The target was the CheY-like receiver domain of a Frankia response regulator, a protein that also carries a winged-helix DNA-binding domain. Its sequence was: MLVVDDNEMLRALLGRILCAEGFRVSVAGSVEEALRLDAAAHDVLLIDLRLGGRSGADLIDELRRIDPAVTARCLVLTGAPGLDPVPAGLPVVTKPFTADELVAAVRGVLPADRGHGADRG

The site joined a largely hydrophobic helical face, including Met9, Leu13 and Ile17, to a loop running from Lys95 to Thr98, with polar residues such as Asn7, Glu8 and Arg16 alongside. All structures and binding effects described here were computed, and experiments might show otherwise.

The binder was a 123-residue nanobody, numbered sequentially along its chain, with this starting sequence: AVQLQASGGGFVQPGGSLRLSCAASGFTFSTYNMGWFRQAPGKEREFVSAIVSLLDFIYYADSVKGRFTISRDNSKNTVYLQMNSLRAEDTATYYCAAAAYLGGNGPEYYDYWGQGTQVTVSS

Predicted structure:
């Protein structure tokens, strides 16, 4: 899975939590870095709406051009849910959060049709 | 009532060391995330370091990496900040803070605050 967040501490923390839960985690600090990491090819995308002056929604729009089905694999992270425009129909994790909330939200994006996909990244 | 009591500040010469302590009461210490912040006169409160209860995750601001070490002792309900190789720019009031939830290194994510302890680095 890929985590996209411009906050270096939070990016490191999210990676540690998700790795401990059995995910293979790549991290990116910007829209440009996420695209260099082939973001559309990841099974799950955790995307912060605030990315250093760019919006996480811009990244989602770019990825939709690459793979129109990518939104089924996206999870949005936001600290200001009433102020930041959240792309319609995407699941959201609000800051501050618990580790259990984060992990449950990530697992909720995984496709259930693989039968044994609980620990698949 | 929640209490965070920071101590161990003082006057020190550049290159010197201090160890700050923050004793906590009124919450389940082992499940809370602990952080250190600092504020110089006329400046915004800035993040120094955090120790997250989950996975013993530790993070430092770039300005203190390699010089400061955060630790905690759950048996004493205390978080520590060992400050080495101190510089004049480290002069500030140092605050400990506690948070139940994860959100980042901003002061807005911390629920409880101590009154602070003064650190002065001058020749």
């Amino acid at each position: 899975m890929l985590v996209v967040d411009d906050n270096e501490m939070l990016r490191a923390l999210l990676g540690r939590i998700l790795c401990a839960e059995g995910f293979r985690v790549s991290v990116a600090g910007s829209v440009e870095e996420a695209l260099r990491l082939d973001a559309a090819a990841h099974d799950v995308l955790l995307i912060d709406l605030r990315l250093g002056g760019r919006s996480g929604a811009d990244l989602i729009d770019e990825l939709r051009r690459i793979d129109p089905a990518v939104t089924a694999r996206c999870l949005v992270l936001t600290g200001a849910p009433g102020l930041d425009p959240v792309p319609a129909g995407l699941p959201v994790v609000t800051k501050p959060f618990t580790a259990d909330e984060l992990v449950a939200a990530v697992r909720g994006v995984l496709p259930a049709d693989r039968g044994h996909g609980a620990d698949r990244g | 009532a929640v209490q965070l009591q920071a101590s161990g500040g003082g006057f020190v010469q550049p290159g010197g060391s201090l160890r700050l302590s923050c004793a906590a009461s009124g919450f389940t210490f082992s499940t809370y995330n602990m952080g250190w912040f600092r504020q110089a006169p006329g400046k915004e409160r800035e993040f120094v370091s955090a120790i997250v209860s989950l996975l013993d995750f530790i993070y430092y601001a770039d300005s203190v990496k390699g010089r400061f070490t955060i630790s905690r002792d759950n048996s004493k309900n205390t978080v520590y900040l060992q400050m080495n190789s101190l510089r004049a720019e480290d002069t500030a009031t140092y605050y400990c803070a506690a948070a139940a939830y994860l959100g980042g290194n901003g002061p807005e994510y911390y629920d409880y605050w101590g009154q602070g302890t003064q650190v002065t680095v001058s020749s």

Its CDR2 lay against the helix, while its CDR3 covered the loop. Each trial compared one mutation with the parent, the best design up to that point.

The first trial, p.Asn105Asp in CDR3, came out ahead in the prediction. The asparagine had hydrogen-bonded to target Asn7 and rested against Met9; the aspartate kept only the hydrogen bond. A carboxylate may accept that bond more strongly than an amide, although the contacts alone did not explain the gain. The mutation was carried forward.

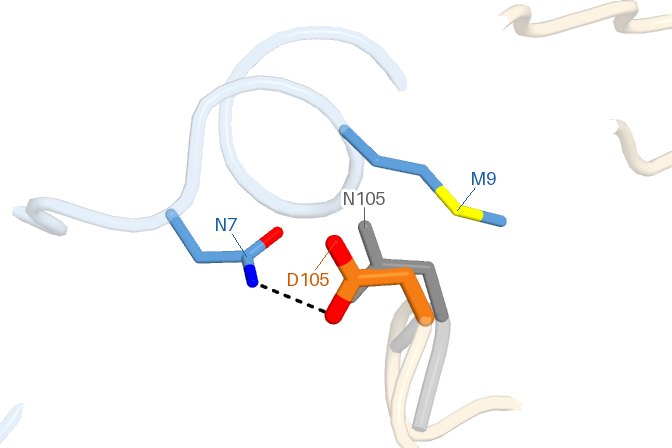
The p.Asn105Asp site, with the old side chain in gray, the new one in orange, and target Asn7 and Met9 in blue. Only one of the repeated predictions is pictured each time, with dashes for its possible hydrogen bonds; a bond that most other predictions lack is treated as absent in the text.

In CDR2, p.Leu55Tyr was predicted to destabilize the complex severely and was not kept. The leucine had lain against target Arg16, Ile17 and Ala20, with its backbone hydrogen-bonded to Arg16. The variant could not be placed reliably on the target, perhaps because a long, rigid ring did not fit where the leucine had.

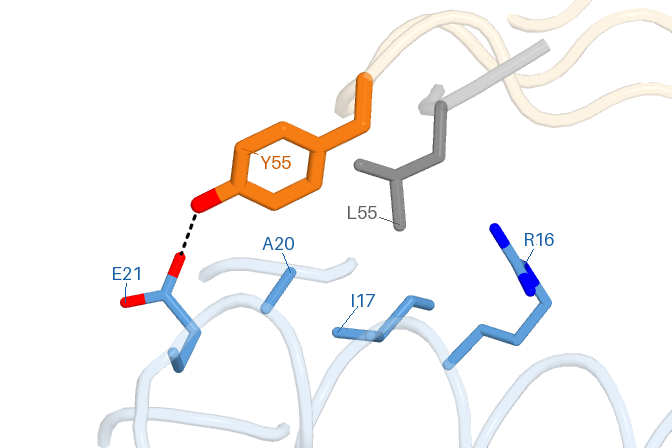
The mutation p.Leu55Tyr beside target Arg16, Ile17, Ala20 and Glu21.

The CDR3 mutation p.Tyr101Val was computed to be highly unfavorable, and the parent stood. The tyrosine had stretched along target Pro96, Phe97 and Thr98. No dependable binding geometry emerged with valine, whose short, branched side chain plausibly lacked the reach to cover this loop.

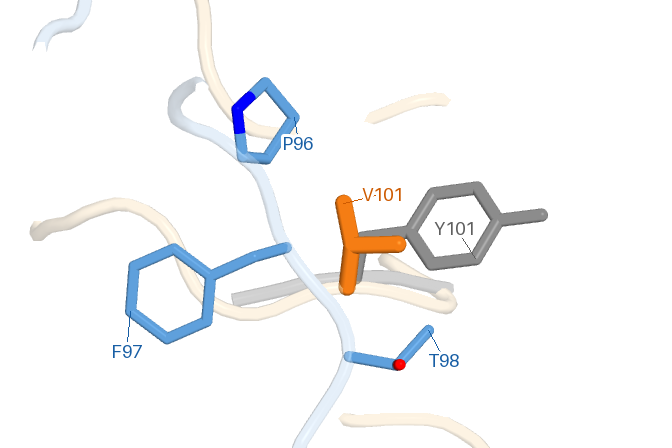
The mutation p.Tyr101Val with target Pro96, Phe97 and Thr98.

At the next CDR3 position, p.Leu102Ile came out behind in the prediction. Both isomers contacted target Leu13 and Phe97 and formed a backbone-to-backbone hydrogen bond with Phe97, but isoleucine lost the parent's contact with Ala99. Branching closer to the backbone may have made for a poorer fit at the junction of helix and loop. Leucine was retained.

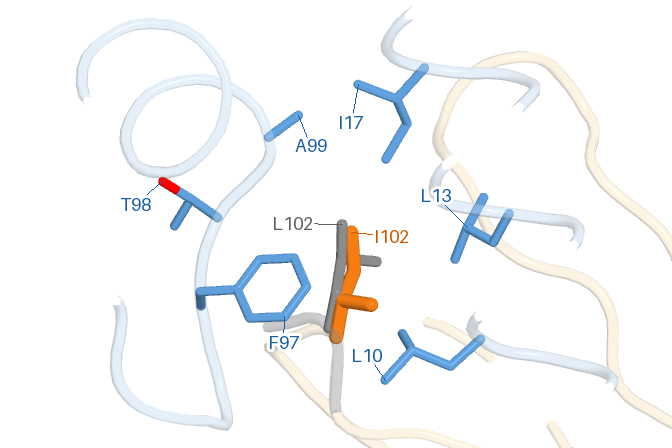
The mutation p.Leu102Ile among target residues including Leu13, Phe97 and Ala99.

With p.Tyr109Met, also in CDR3, the nanobody was expected to be a much weaker binder. In the parent, the tyrosine lay against target Lys95 and Pro96, whereas the variant's position on the target was uncertain. A flat ring suits the hydrocarbon surfaces of lysine and proline, and flexible methionine probably matched them less well. The parent was unchanged.

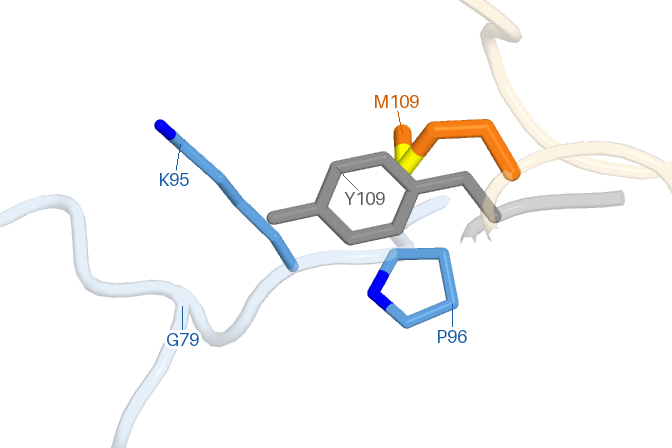
The mutation p.Tyr109Met near target Gly79, Lys95 and Pro96.

Back in CDR2, p.Tyr59Ile was predicted to diminish binding sharply and was set aside. The tyrosine had hydrogen-bonded to target Glu8 while pressing against Glu8 and Met9. The variant gave no trustworthy arrangement to inspect, but isoleucine is shorter and has no side-chain donor for the glutamate, and either difference could have mattered.

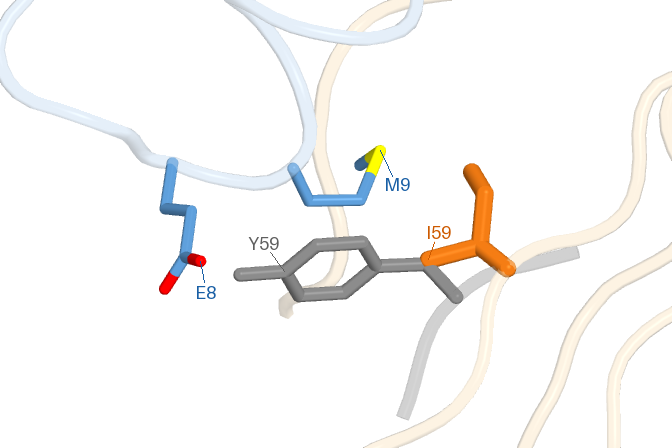
The mutation p.Tyr59Ile with target Glu8 and Met9.

The CDR3 variant p.Tyr109Asp came out far behind in the prediction and was dropped. The tyrosine's packing against target Lys95 and Pro96 gave way to a poorly defined complex. Although aspartate could in principle pair with the lysine, this result and that for methionine suggested that the broad ring mattered more than opposite charge or hydrophobicity alone.

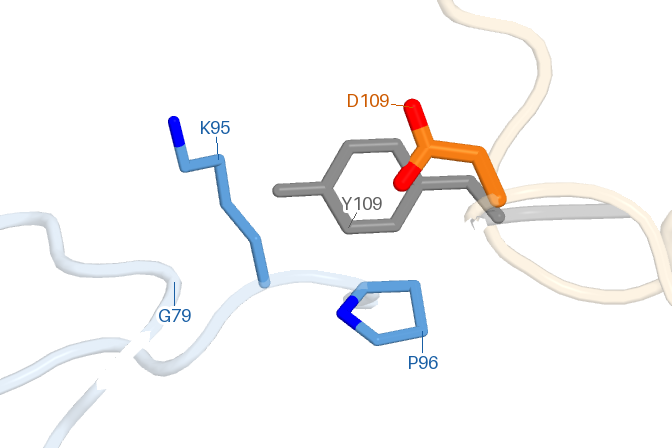
The p.Tyr109Asp variant laid onto the parent's pose, with target Gly79, Lys95 and Pro96.

Elsewhere in CDR3, p.Gly103Ile was computed to be strongly unfavorable. The glycine had only grazed target Leu10, Lys95 and Pro96, and the variant had no reliable placement. There may have been no room for a bulky side chain, or the loop may have needed a backbone conformation that favors glycine. Glycine stayed.

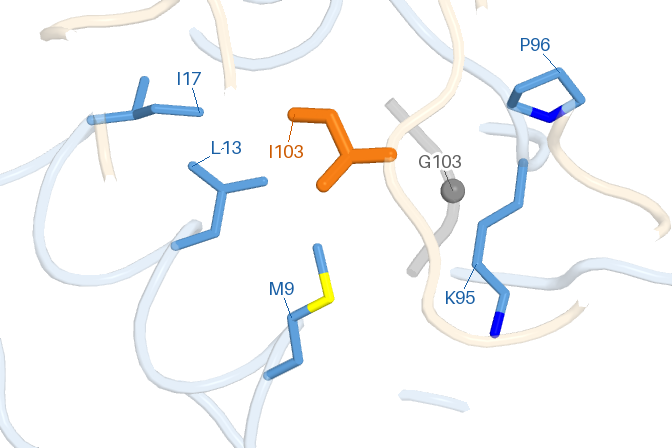
The p.Gly103Ile variant superimposed on the parent's pose, with target Met9, Leu13, Ile17, Lys95 and Pro96.

The CDR2 mutation p.Tyr59Leu was predicted to destabilize the complex greatly, so tyrosine remained. As with isoleucine, no convincing interface replaced the hydrogen bond to target Glu8 and the packing on Glu8 and Met9. The agreement between the isomers pointed to loss of the ring or its hydroxyl, more than to the position of the branch.

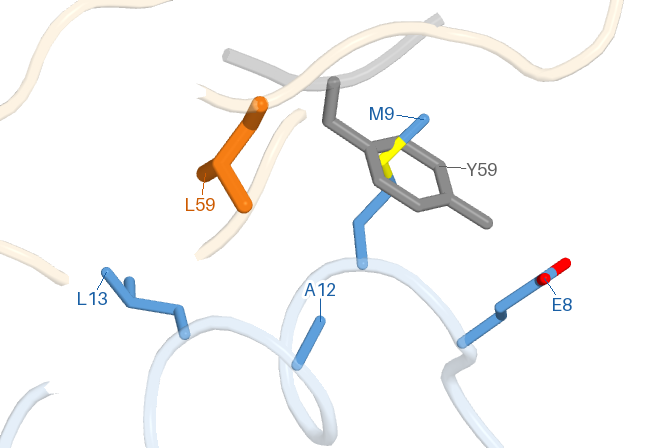
The mutation p.Tyr59Leu beside target Glu8, Met9, Ala12 and Leu13.

In the same loop, p.Leu54Ile was predicted to boost binding. Both residues contacted target Ile17, so the contacts offered no explanation. Isoleucine may have fitted that hydrophobic surface more closely or restrained the CDR2 backbone. The mutation joined p.Asn105Asp in the parent.

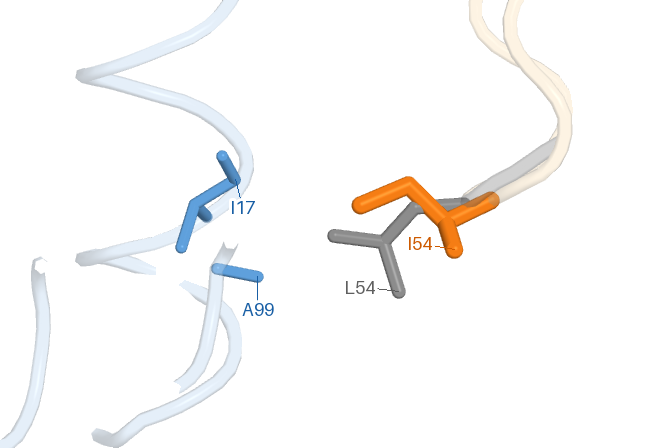
The mutation p.Leu54Ile with target Ile17 and Ala99.

On this parent, p.Asp105Tyr in CDR3 was expected to give a far weaker binder and was not adopted. The aspartate had hydrogen-bonded to target Asn7, while the variant's binding mode was unresolved. A position that had accommodated the compact asparagine and aspartate was perhaps ill suited to a large ring.

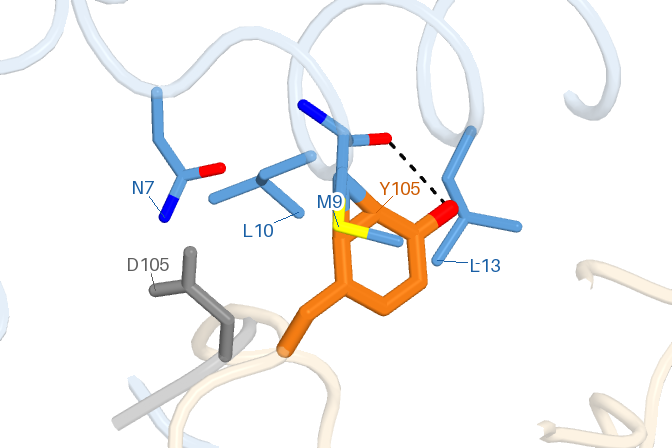
The mutation p.Asp105Tyr near target Asn7, Met9, Leu10 and Leu13.

The CDR3 mutation p.Tyr101Lys was predicted to stabilize the complex. Lysine preserved the tyrosine's contacts with target Pro96, Phe97 and Thr98 and added a salt bridge to target Glu101. Its long hydrocarbon stem apparently supplied the reach that valine lacked, while delivering a complementary charge. It became part of the parent, alongside the binder's Ile54 and Asp105.

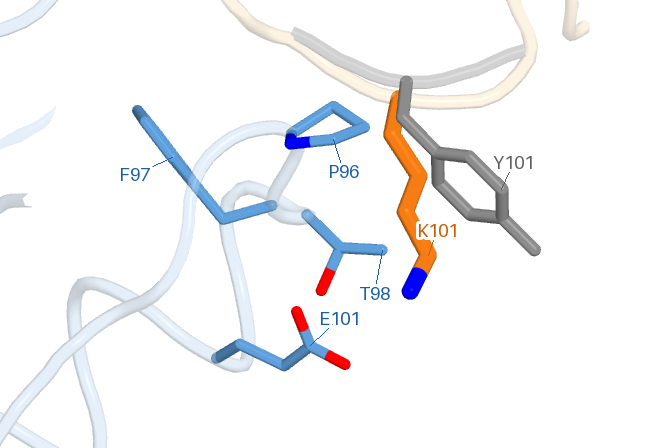
The mutation p.Tyr101Lys with target Pro96, Phe97, Thr98 and Glu101.

Repeated on the parent containing Lys101, p.Asp105Tyr came out far behind in the prediction. This time the tyrosine could be located, resting against target Asn7 and Met9 without the aspartate's hydrogen bond to Asn7. Added packing seemingly could not replace that polar interaction, and aspartate was kept.

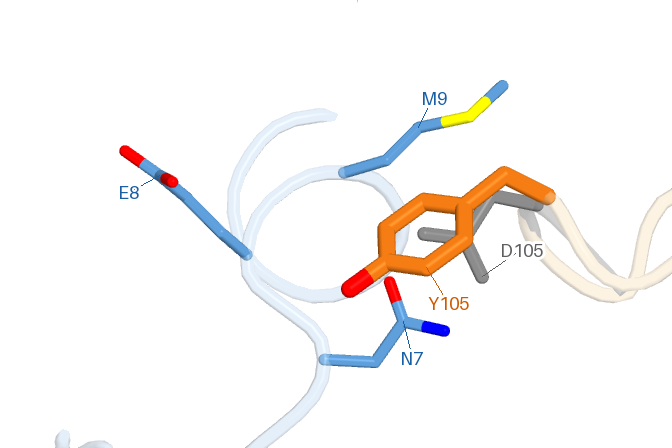
The mutation p.Asp105Tyr beside target Asn7, Glu8 and Met9.

In CDR2, p.Val52Phe left predicted binding about unchanged. Valine had touched target Leu13; phenylalanine reached Met9 as well, and the binder's Asp105 also gained contact with Met9. However, binder Phe57 lost its contact with target Met9, binder Lys101 its salt bridge, and binder Tyr109 its contact with target Pro96. Gains and losses appeared to cancel, and the parent kept valine.

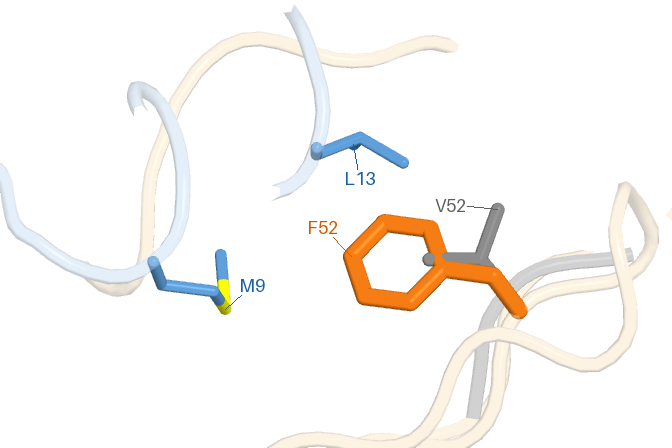
The mutation p.Val52Phe with target Met9 and Leu13.

The CDR2 mutation p.Phe57Val was predicted to diminish binding greatly and was rejected. The ring had spanned target Met9, Ala12, Leu13 and Arg16, whereas valine reached only Leu13 and Arg16. The binder's Leu55 also lost its backbone hydrogen bond to target Arg16 and its contact with Ile17, suggesting that the ring helped seat the surrounding loop on the helix.

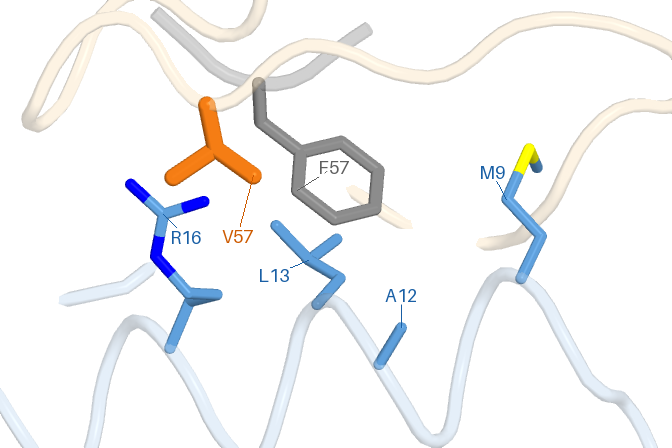
The mutation p.Phe57Val against target Met9, Ala12, Leu13 and Arg16.

The best design of the series combined p.Leu54Ile, p.Tyr101Lys and p.Asn105Asp. It came out far ahead of the start in the prediction, with a confidently modelled interface, and its sequence was: AVQLQASGGGFVQPGGSLRLSCAASGFTFSTYNMGWFRQAPGKEREFVSAIVSILDFIYYADSVKGRFTISRDNSKNTVYLQMNSLRAEDTATYYCAAAAKLGGDGPEYYDYWGQGTQVTVSS

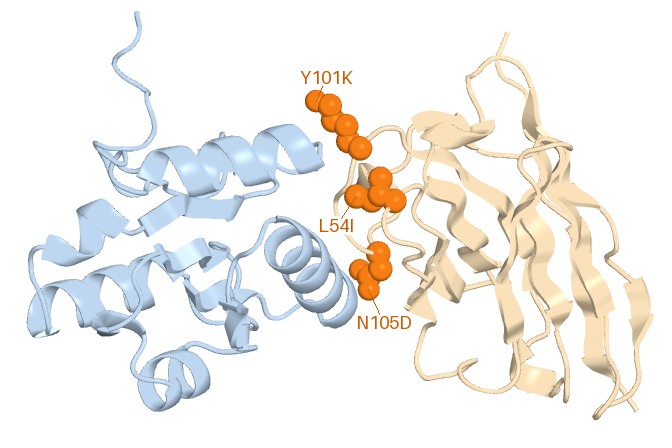
The whole final complex, with the target in pale blue, the binder in pale orange, and side chains that differ from the start as orange spheres.

Taken together, the predictions favored closely fitted hydrophobic packing with specific polar partners around it. Against the target helix, that meant a broad ring at binder position 57, leucine at 55, isoleucine at 54, and tyrosine at 59 to hydrogen-bond with target Glu8; position 52 accepted valine or phenylalanine. In CDR3, they favored a long, positive side chain at 101 reaching target Glu101, leucine at 102 with its backbone bonded to target Phe97, glycine at 103, a compact acceptor such as aspartate at 105 for target Asn7, and tyrosine at 109 against target Lys95 and Pro96. They argued against added bulk at binder positions 55, 103 and 105, a short branched residue at 101, and removal of the rings at 57, 59 and 109.